Minibinder design against a Nocardia TetR/AcrR regulator

The target is a TetR/AcrR family transcriptional regulator from Nocardia salmonicida. Its site runs along a helix bearing Trp131, Thr138, Thr142 and Thr146, with Ala155 and Arg159 nearby. All structures and binding outcomes here are computed, not measured.

Target sequence: MATTTTSRTTAGSSATGRQIRRNQLIDAARTAFSTHGYHGATMTTVGAFAKVTKPVLYQHFSNKLDLYLAVVQQSLDDLTTTLSEVLATTKTELDSIHATVSVLFDLADRNNIAVHDLLLASVPDEPSVEWHIRSAMTECTTTIATRIRLHNREAADARLLAWALLGASLTAARHWRQAGRPIPKHQAVETMTEWYWSGLRSQTGRGKERASPGTLALDLQSPRRQH

The starting binder, an 83-residue pair of helices, is the first template: MKLTAEEYRRLAAELYGEMLALHARLMALEDEMIDDLAKIDDIEEVYEAHEEVREAVRAARDEAFARWQKVVNKWREAEEEER

Predicted structure:
């Protein structure tokens, strides 16, 4: 009873081992879809990226659309989970804005799939894809709205501002990456953070400091210096 | 049980409608939580007060979506057989 050395015969491993293999295939497919687009990628291309045969791939996924849906779901779950975990640890609204923008720029930088690309560019016209995107974006806006504008706005206004941060950050990160990263990532993140914070603080300060209209430049330096 | 493609299409529409209704209910619950955060300084207290109901509605929504996905797959299979 000698076990062969081929790793592709491990499809009969435990449920945990099957899930680990499935995730590895999804990662390879993400690269293939990022490189070739949905229509340009094939099951053969994904197999080559994953260094597996097509039969191994078909053990986990019925067809290209099924594989693409798994990629979309994993990518969006990564976004929502990362954002939720990071925002659970931030101490101030400014830190939360910075963390949100940082997460979105990091995702654009590392895996070459921005959520904006999934929504707007080369996705199949499928209700299941639309739902995964919609539900993930809604979850992100809830997380942002609960962490960044906690005490000053009704839910409709808070959610509108959360969409503004999410949408602007996704769009900016996508174009920054596609332009070849023309400025350092940290500088892009700081620019977006300062832009949003300045606008948000202006609104939250209307009830507190209406008598200081001429200090906008000072307000842009750092709210933390105003302890 | 085997249904026609049209019967699967109608079942899929019903399940998608159920999922959307549950999503709308979840959004309303989340908006209530956001409104409470505007009035209550203790974020964890607000989260804890809303957690059980929000998670129950989310789970029901996700189950409706999972059922919808299965029916859509059967719908596509039925269309292939009727072609």
């Amino acid at each position: 009873m000698a076990t062969t050395t081929t790793s592709r015969t491990t499809a009969g491993s435990s449920a945990t081992g099957r899930q680990i293999r499935r995730n590895q295939l999804i990662d390879a497919a993400r690269t293939a879809f990022s490189t070739h687009g949905y229509h340009g990628a094939t099951m053969t291309t994904v197999g080559a990226f994953a260094k597996v045969t097509k039969p191994v791939l078909y053990q986990h996924f019925s067809n290209k659309l099924d594989l693409y849906l798994a990629v979309v779901q994993q990518s969006l779950d990564d976004l929502t989970t990362t954002l939720s975990e990071v925002l659970a640890t931030t101490k101030t609204e400014l830190d939360s804005i910075h963390a949100t923008v940082s997460v979105l720029f990091d995702l654009a930088d590392r895996n070459n799939i921005a959520v904006h690309d999934l929504l707007l560019a080369s996705v199949p016209d499928e209700p299941s894809v639309e739902w995964h995107i919609r539900s993930a974006m809604t979850e992100c806006t809830t997380t942002i709205a609960t962490r960044i504008r906690l005490h000053n706005r009704e839910a409709a206004d808070a959610r509108l501002l959360a969409w503004a941060l999410l949408g602007a950050s996704l769009t900016a990160a996508r174009h920054w990456r596609q332009a070849g990263r023309p400025i350092p990532k940290h500088q892009a993140v700081e620019t977006m953070t300062e832009w949003y914070w300045s606008g948000l603080r202006s609104q939250t300060g209307r009830g507190k400091e209406r008598a200081s209209p001429g200090t906008l430049a000072l307000d842009l330096q750092s709210p933390r210096r105003q302890h | 049980m085997k249904l026609t493609a049209e019967e699967y299409r109608r079942l899929a529409a019903e399940l998608y409608g159920e999922m959307l209704a549950l999503h709308a209910r979840l959004m309303a619950l989340e908006d209530e939580m956001i409104d409470d955060l505007a009035k209550i300084d203790d974020i964890e207290e607000v989260y804890e007060a809303h957690e059980e109901v929000r998670e129950a509605v989310r789970a029901a929504r996700d189950e409706a979506f999972a059922r919808w996905q299965k029916v859509v797959n059967k719908w596509r299979e039925a269309e292939e057989e009727e072609r």

Each variant is compared with the current template. Changed residues belong to the binder, and the partners they touch belong to the target.

The first variant is His23Asn + Ala38Tyr + Gln69Arg. His23 rests on Trp131 and Thr138, Ala38 grazes Asn152 and Arg153, and Gln69 has no steady partner. Predicted binding is greatly reduced. Tyr38 reaches Asn152 and Arg69 meets the target's Leu69, but Asn23 loses both contacts, which may contribute.

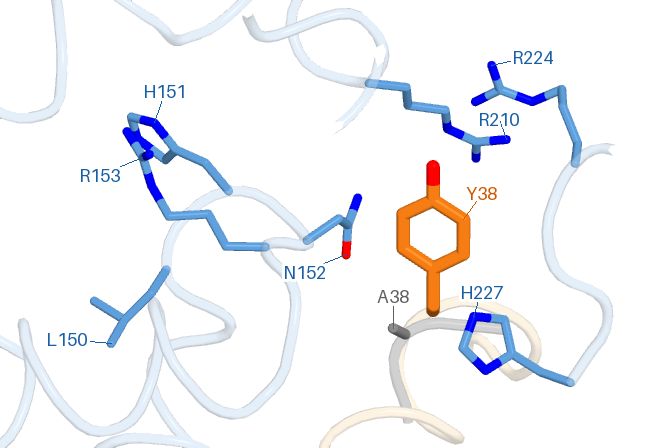
Ala38Tyr near the target's Asn152 and Arg153, with the old side chain gray, the new one orange and target residues blue. Only one of the repeated predictions is pictured each time, with dashes for its possible hydrogen bonds; only those that persist from model to model count as bonds in the text.

Leu20Tyr + Leu37Ala + Ala38Tyr also alters Leu20, which skims Trp131 and Arg134, and Leu37, which lies on Thr146. This is a better predicted binder and becomes the template. Tyr38 now packs against Arg149, Glu154, Ala155 and Ala158 and hydrogen-bonds to the Leu150 backbone. The backbones of Ala37 and binder Ile40 bond to Arg149, while Tyr20 has no steady partner. Shrinking residue 37 may let the tyrosine settle in, although no change is isolated.

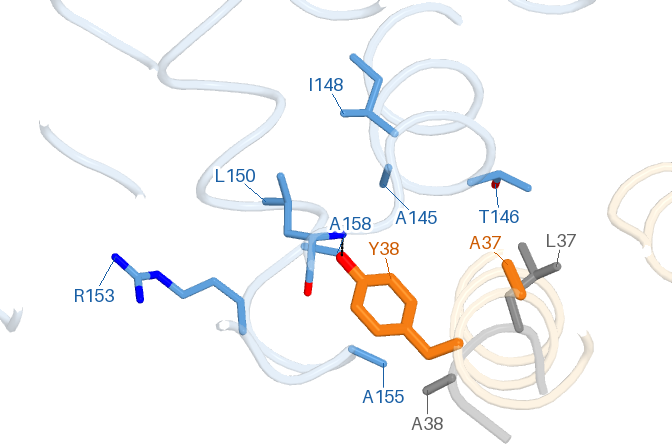
Ala38Tyr and Leu37Ala beside the target's Thr146, Leu150 and Ala155.

Glu30Asp + Tyr38Phe + Phe65Lys changes that tyrosine, Glu30, which hydrogen-bonds to Thr142, and Phe65, which covers Ser128, Trp131 and His132. Predicted binding is reduced. Asp30 holds Thr142, but Phe38 lacks the hydroxyl for Leu150, and Lys65 touches only Trp131. Either loss could matter.

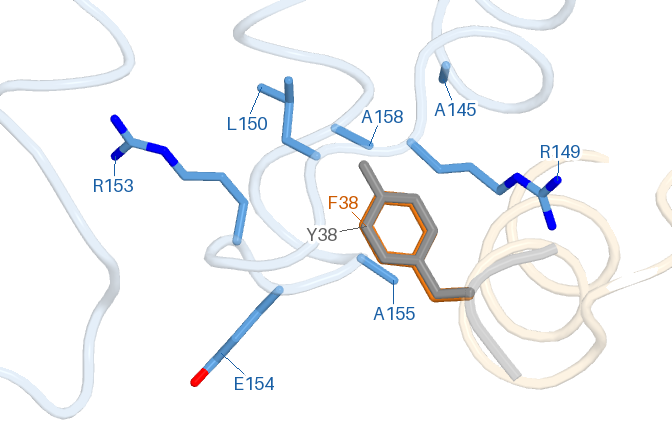
Tyr38Phe among the target's Arg149, Leu150 and Ala158.

In His23Phe + Asp31Glu + Tyr38Trp + Glu44Lys, the original His23 contacts Trp131, Tyr38 occupies its niche, and Asp31 and Glu44 form salt bridges with Arg159 and Arg147. The variant is a poorer predicted binder. Phe23 adds Arg134, Glu31 keeps its bridge, and Trp38 bonds to the Ala145 backbone instead of Leu150. Lys44 loses Arg147, so charge reversal is a plausible cost.

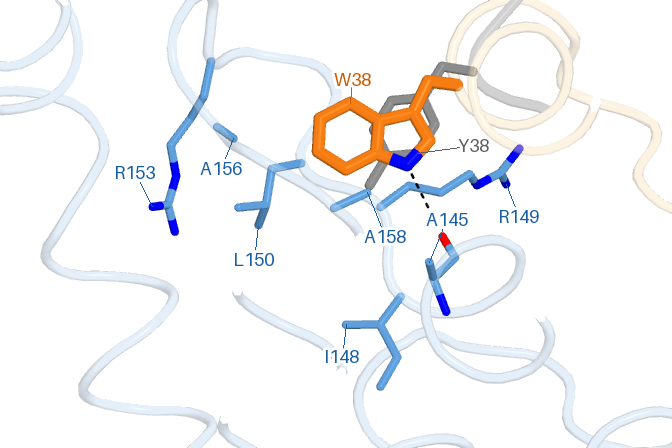
Tyr38Trp near the target's Ala145, Arg149 and Leu150.

Next is His23Asn + Tyr47Ile + Trp68Tyr + Gln69Arg. His23 sits on Trp131, Tyr47 on Thr146 and Arg147, and Trp68 on Pro127 and Ser128, while Gln69 brushes Leu69 and Ser128. Predicted binding is improved, and all four changes enter the template. Asn23 and Ile47 retain their partners, and Tyr68 scarcely reaches Ser128. Arg69 forms a salt bridge with Asp66, bonds to Ser128 and packs on the target's Leu69, and binder Asn73 bonds to Asn63 and Asp66. This polar network probably helps. Asn23 and Arg69 also appear in the first variant, so their value seems to depend on context.

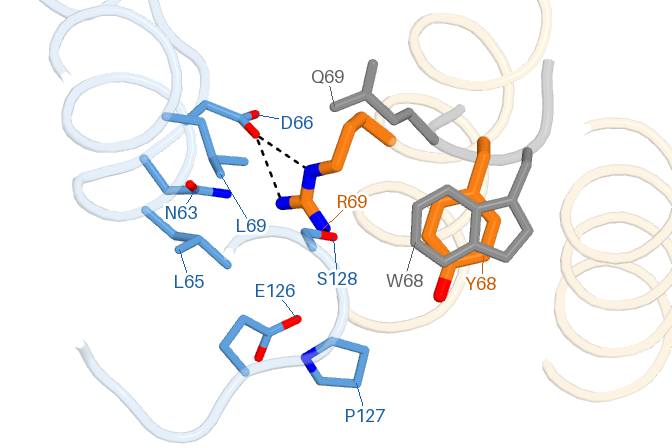
Gln69Arg and Trp68Tyr facing the target's Asp66, Leu69 and Ser128.

Glu30Asp + Asp35Glu + Ile43Val involves Glu30, now engaging both Thr142 and Arg159, Asp35, at the edge of Ala155, and Ile43, against Arg147 and Arg149. Predicted binding is essentially unchanged, and the template stays. Asp30 keeps Thr142 without Arg159, Glu35 leans on Ala155, and Val43 shifts to Thr146. That salt bridge appears dispensable here.

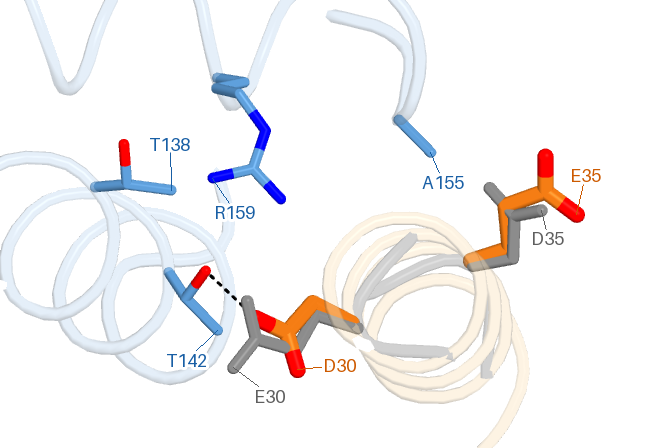
Glu30Asp and Asp35Glu near the target's Thr142, Ala155 and Arg159.

Arg58Gln + Arg61Ala + Tyr68Phe replaces Arg61, which lies against Trp131, and two residues only lightly touching Glu139 and Ser128, respectively. Predicted binding is reduced. Gln58 has no steady partner, Phe68 remains marginal, and Ala61 hardly reaches Trp131, suggesting that covering this ring matters.

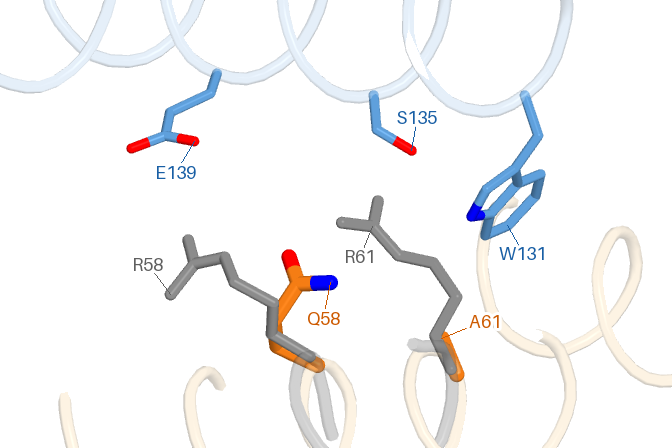
Arg61Ala and Arg58Gln beside the target's Trp131 and Glu139.

Ile40Ser + Ile43Val + Glu44Asp + Arg69Ala alters three residues holding Arg147 and Arg149, plus the partner of Asp66. The result is a much poorer predicted binder. The first three keep their contacts, whereas Ala69 has none, making the arginine's removal the likeliest cause. Binder Tyr38 also loses Ala155 and Ala158.

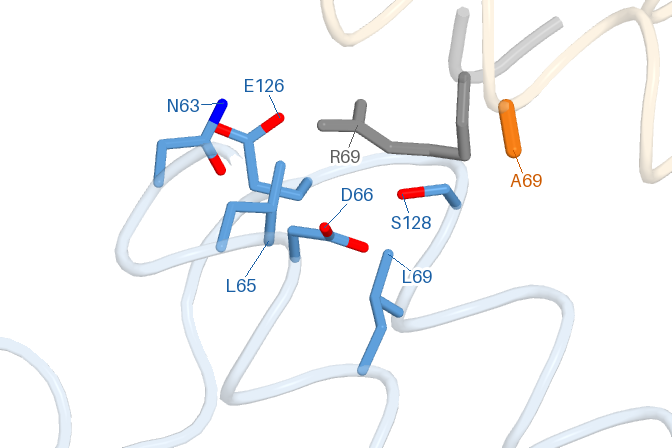
Arg69Ala opposite the target's Asp66, Leu69 and Ser128.

Asp35Leu + Ala37Ile + Ile43Thr + Arg69Lys changes Asp35 near Ala155, Ala37 and Ile43 at Arg149, and Arg69 at Asp66. Predicted binding is sharply reduced. Leu35 packs on Ala155, but Ile37, Thr43 and the binder's Ile40 backbone all lose Arg149. Lys69 merely grazes Ser128, so positive charge alone apparently cannot reproduce arginine's network.

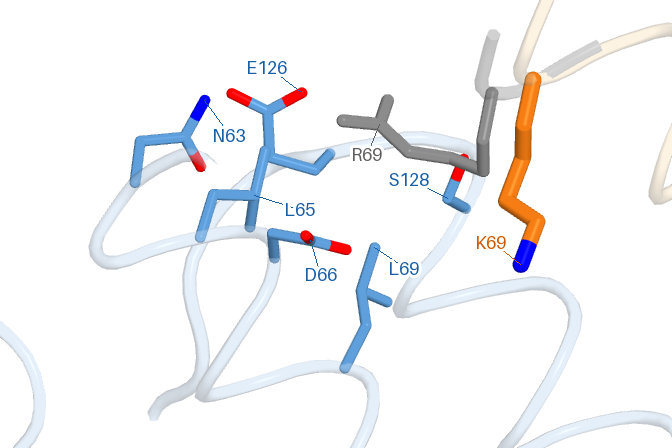
Arg69Lys near the target's Asp66 and Ser128.

Glu30Lys + Ala37Tyr + Arg61Leu replaces residues contacting Thr142 and Arg159, Thr146 and Arg149, and Trp131, respectively. It is a far poorer predicted binder. Lys30 gains a salt bridge with Glu139 but drops the Thr142 hydrogen bond, and Leu61 leaves Trp131. Tyr37 packs on Arg149, perhaps crowding out the lost backbone bonds.

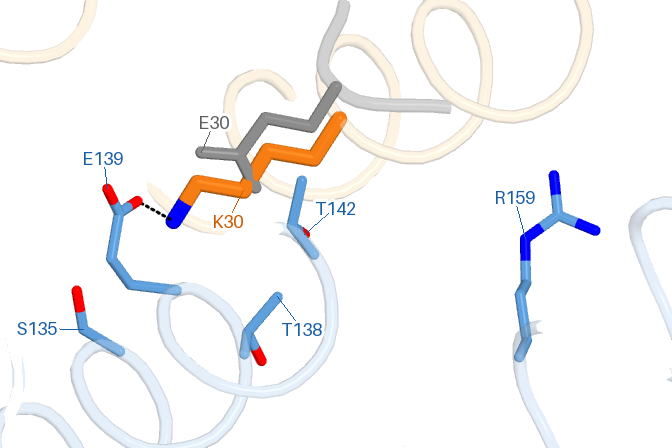
Glu30Lys among the target's Glu139, Thr142 and Arg159.

Ile34Pro + Asp35Ile + Tyr38Asn changes Ile34 on Ala145, Asp35 near Ala155, and the tyrosine bonded to Leu150. Predicted binding is greatly reduced. No reliable binding pose emerges, so contacts offer no explanation, though proline may disrupt the first helix.

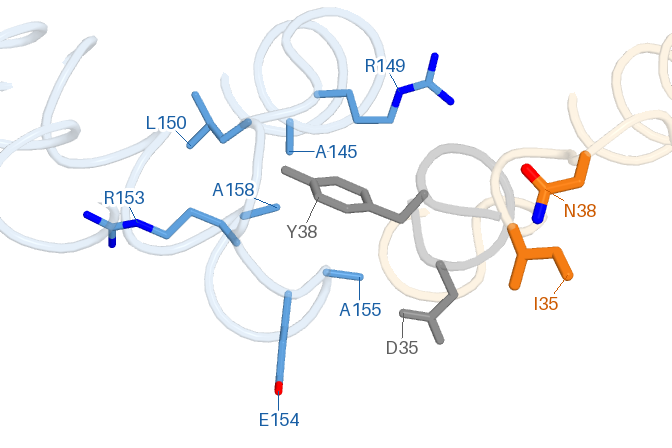
Tyr38Asn and Asp35Ile near the target's Leu150 and Ala155, with the variant laid onto the template's pose.

Tyr38Asn + Arg54Val + Arg61His replaces the same tyrosine, Arg54, which skims Thr142, and Arg61 on Trp131. The variant is a poorer predicted binder. His61 packs against and bonds to Trp131, and Val54 has no steady partner. Asn38 keeps the Leu150 bond without the ring's packing, suggesting that this position needs both.

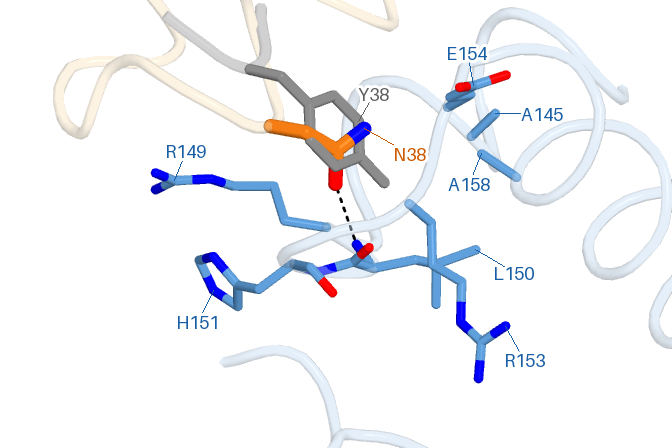
Tyr38Asn beside the target's Arg149, Leu150 and Ala158.

Glu30Trp + Ile34Leu + Ile43Gln + Arg69Ile alters the contacts to Thr142 and Arg159, Ala145, Arg147 and Arg149, and Asp66, respectively. Predicted binding is much reduced. Trp30 and Leu34 touch more residues, and Gln43 bonds to the Thr146 backbone, but Ile69 keeps only the target's Leu69. Extra packing seemingly cannot replace the polar bonds at positions 30 and 69.

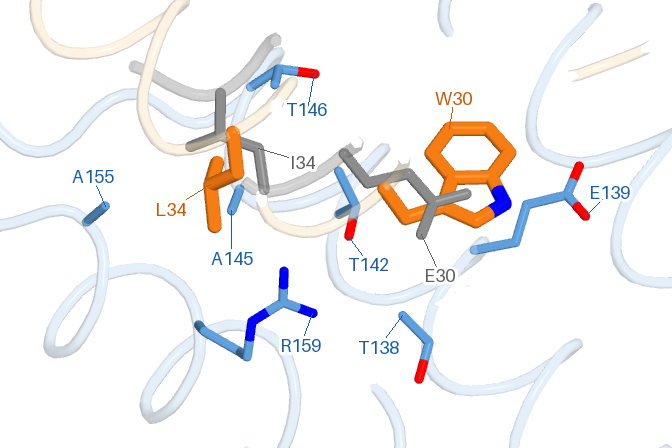
Ile34Leu and Glu30Trp along the target's Thr142, Ala145 and Arg159.

In Ile34Phe + Asp41Leu + Ile47Pro + Asn73Arg, the original Ile34 touches Ala145, Asp41 grazes Arg149, Ile47 covers Thr146 and Arg147, and Asn73 bonds to Asn63 and Asp66. This is a much poorer predicted binder, with no dependable pose. Proline in the second helix is one possible cause.

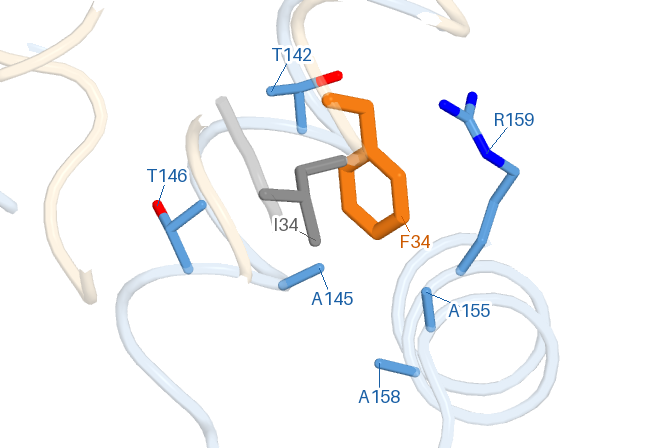
Ile34Phe near the target's Ala145 and Ala155.

Tyr20Leu + Glu30Asp + Arg69Gln changes Tyr20, which in this template packs on Trp131 and bonds to Arg134, along with the Arg159 and Asp66 salt bridges. Predicted binding is reduced. Leu20 keeps only Trp131, Asp30 only Thr142, and Gln69 only Ser128, while binder Asn73 loses Asp66. Since Asp30 is tolerated earlier, the other two changes are likelier causes.

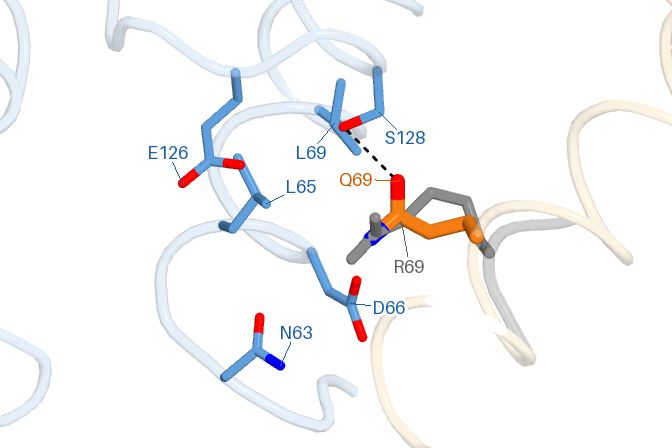
Arg69Gln facing the target's Asp66 and Ser128.

The best design carries Leu20Tyr + His23Asn + Leu37Ala + Ala38Tyr + Tyr47Ile + Trp68Tyr + Gln69Arg. It is a far better predicted binder than the start, with a confidently modelled interface.

Final sequence: MKLTAEEYRRLAAELYGEMYALNARLMALEDEMIDDAYKIDDIEEVIEAHEEVREAVRAARDEAFARYRKVVNKWREAEEEER

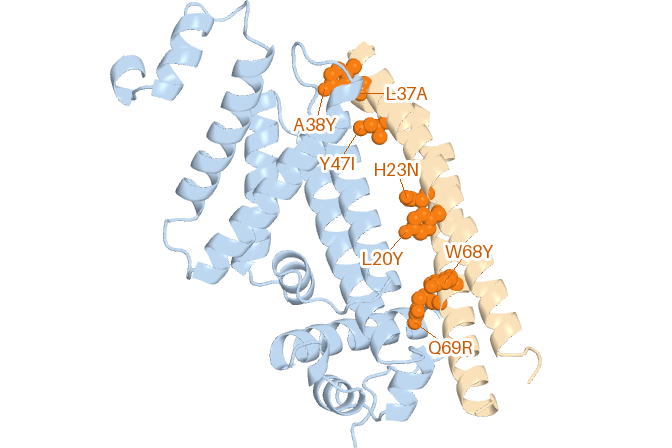
The final complex, with the target pale blue, the binder pale orange and side chains differing from the start as orange spheres.

The predictions favor a binder anchored at both ends of the site. At one end, tyrosine at 38 supplies ring packing and a bond to the target's Leu150 backbone, with a small residue at 37 and an acid at 44 for Arg147. At the other, arginine at 69 and asparagine at 73 engage the target's Asp66. Between them, the models favor an acid at 30 for Thr142, and binder Tyr20, Arg61 and Phe65 around Trp131. Because changes come in groups, these preferences are inferences. The predictions argue against helix prolines, bulk at 37, reversed charges at 30 or 44, and replacing Tyr38 or Arg69, even with close relatives.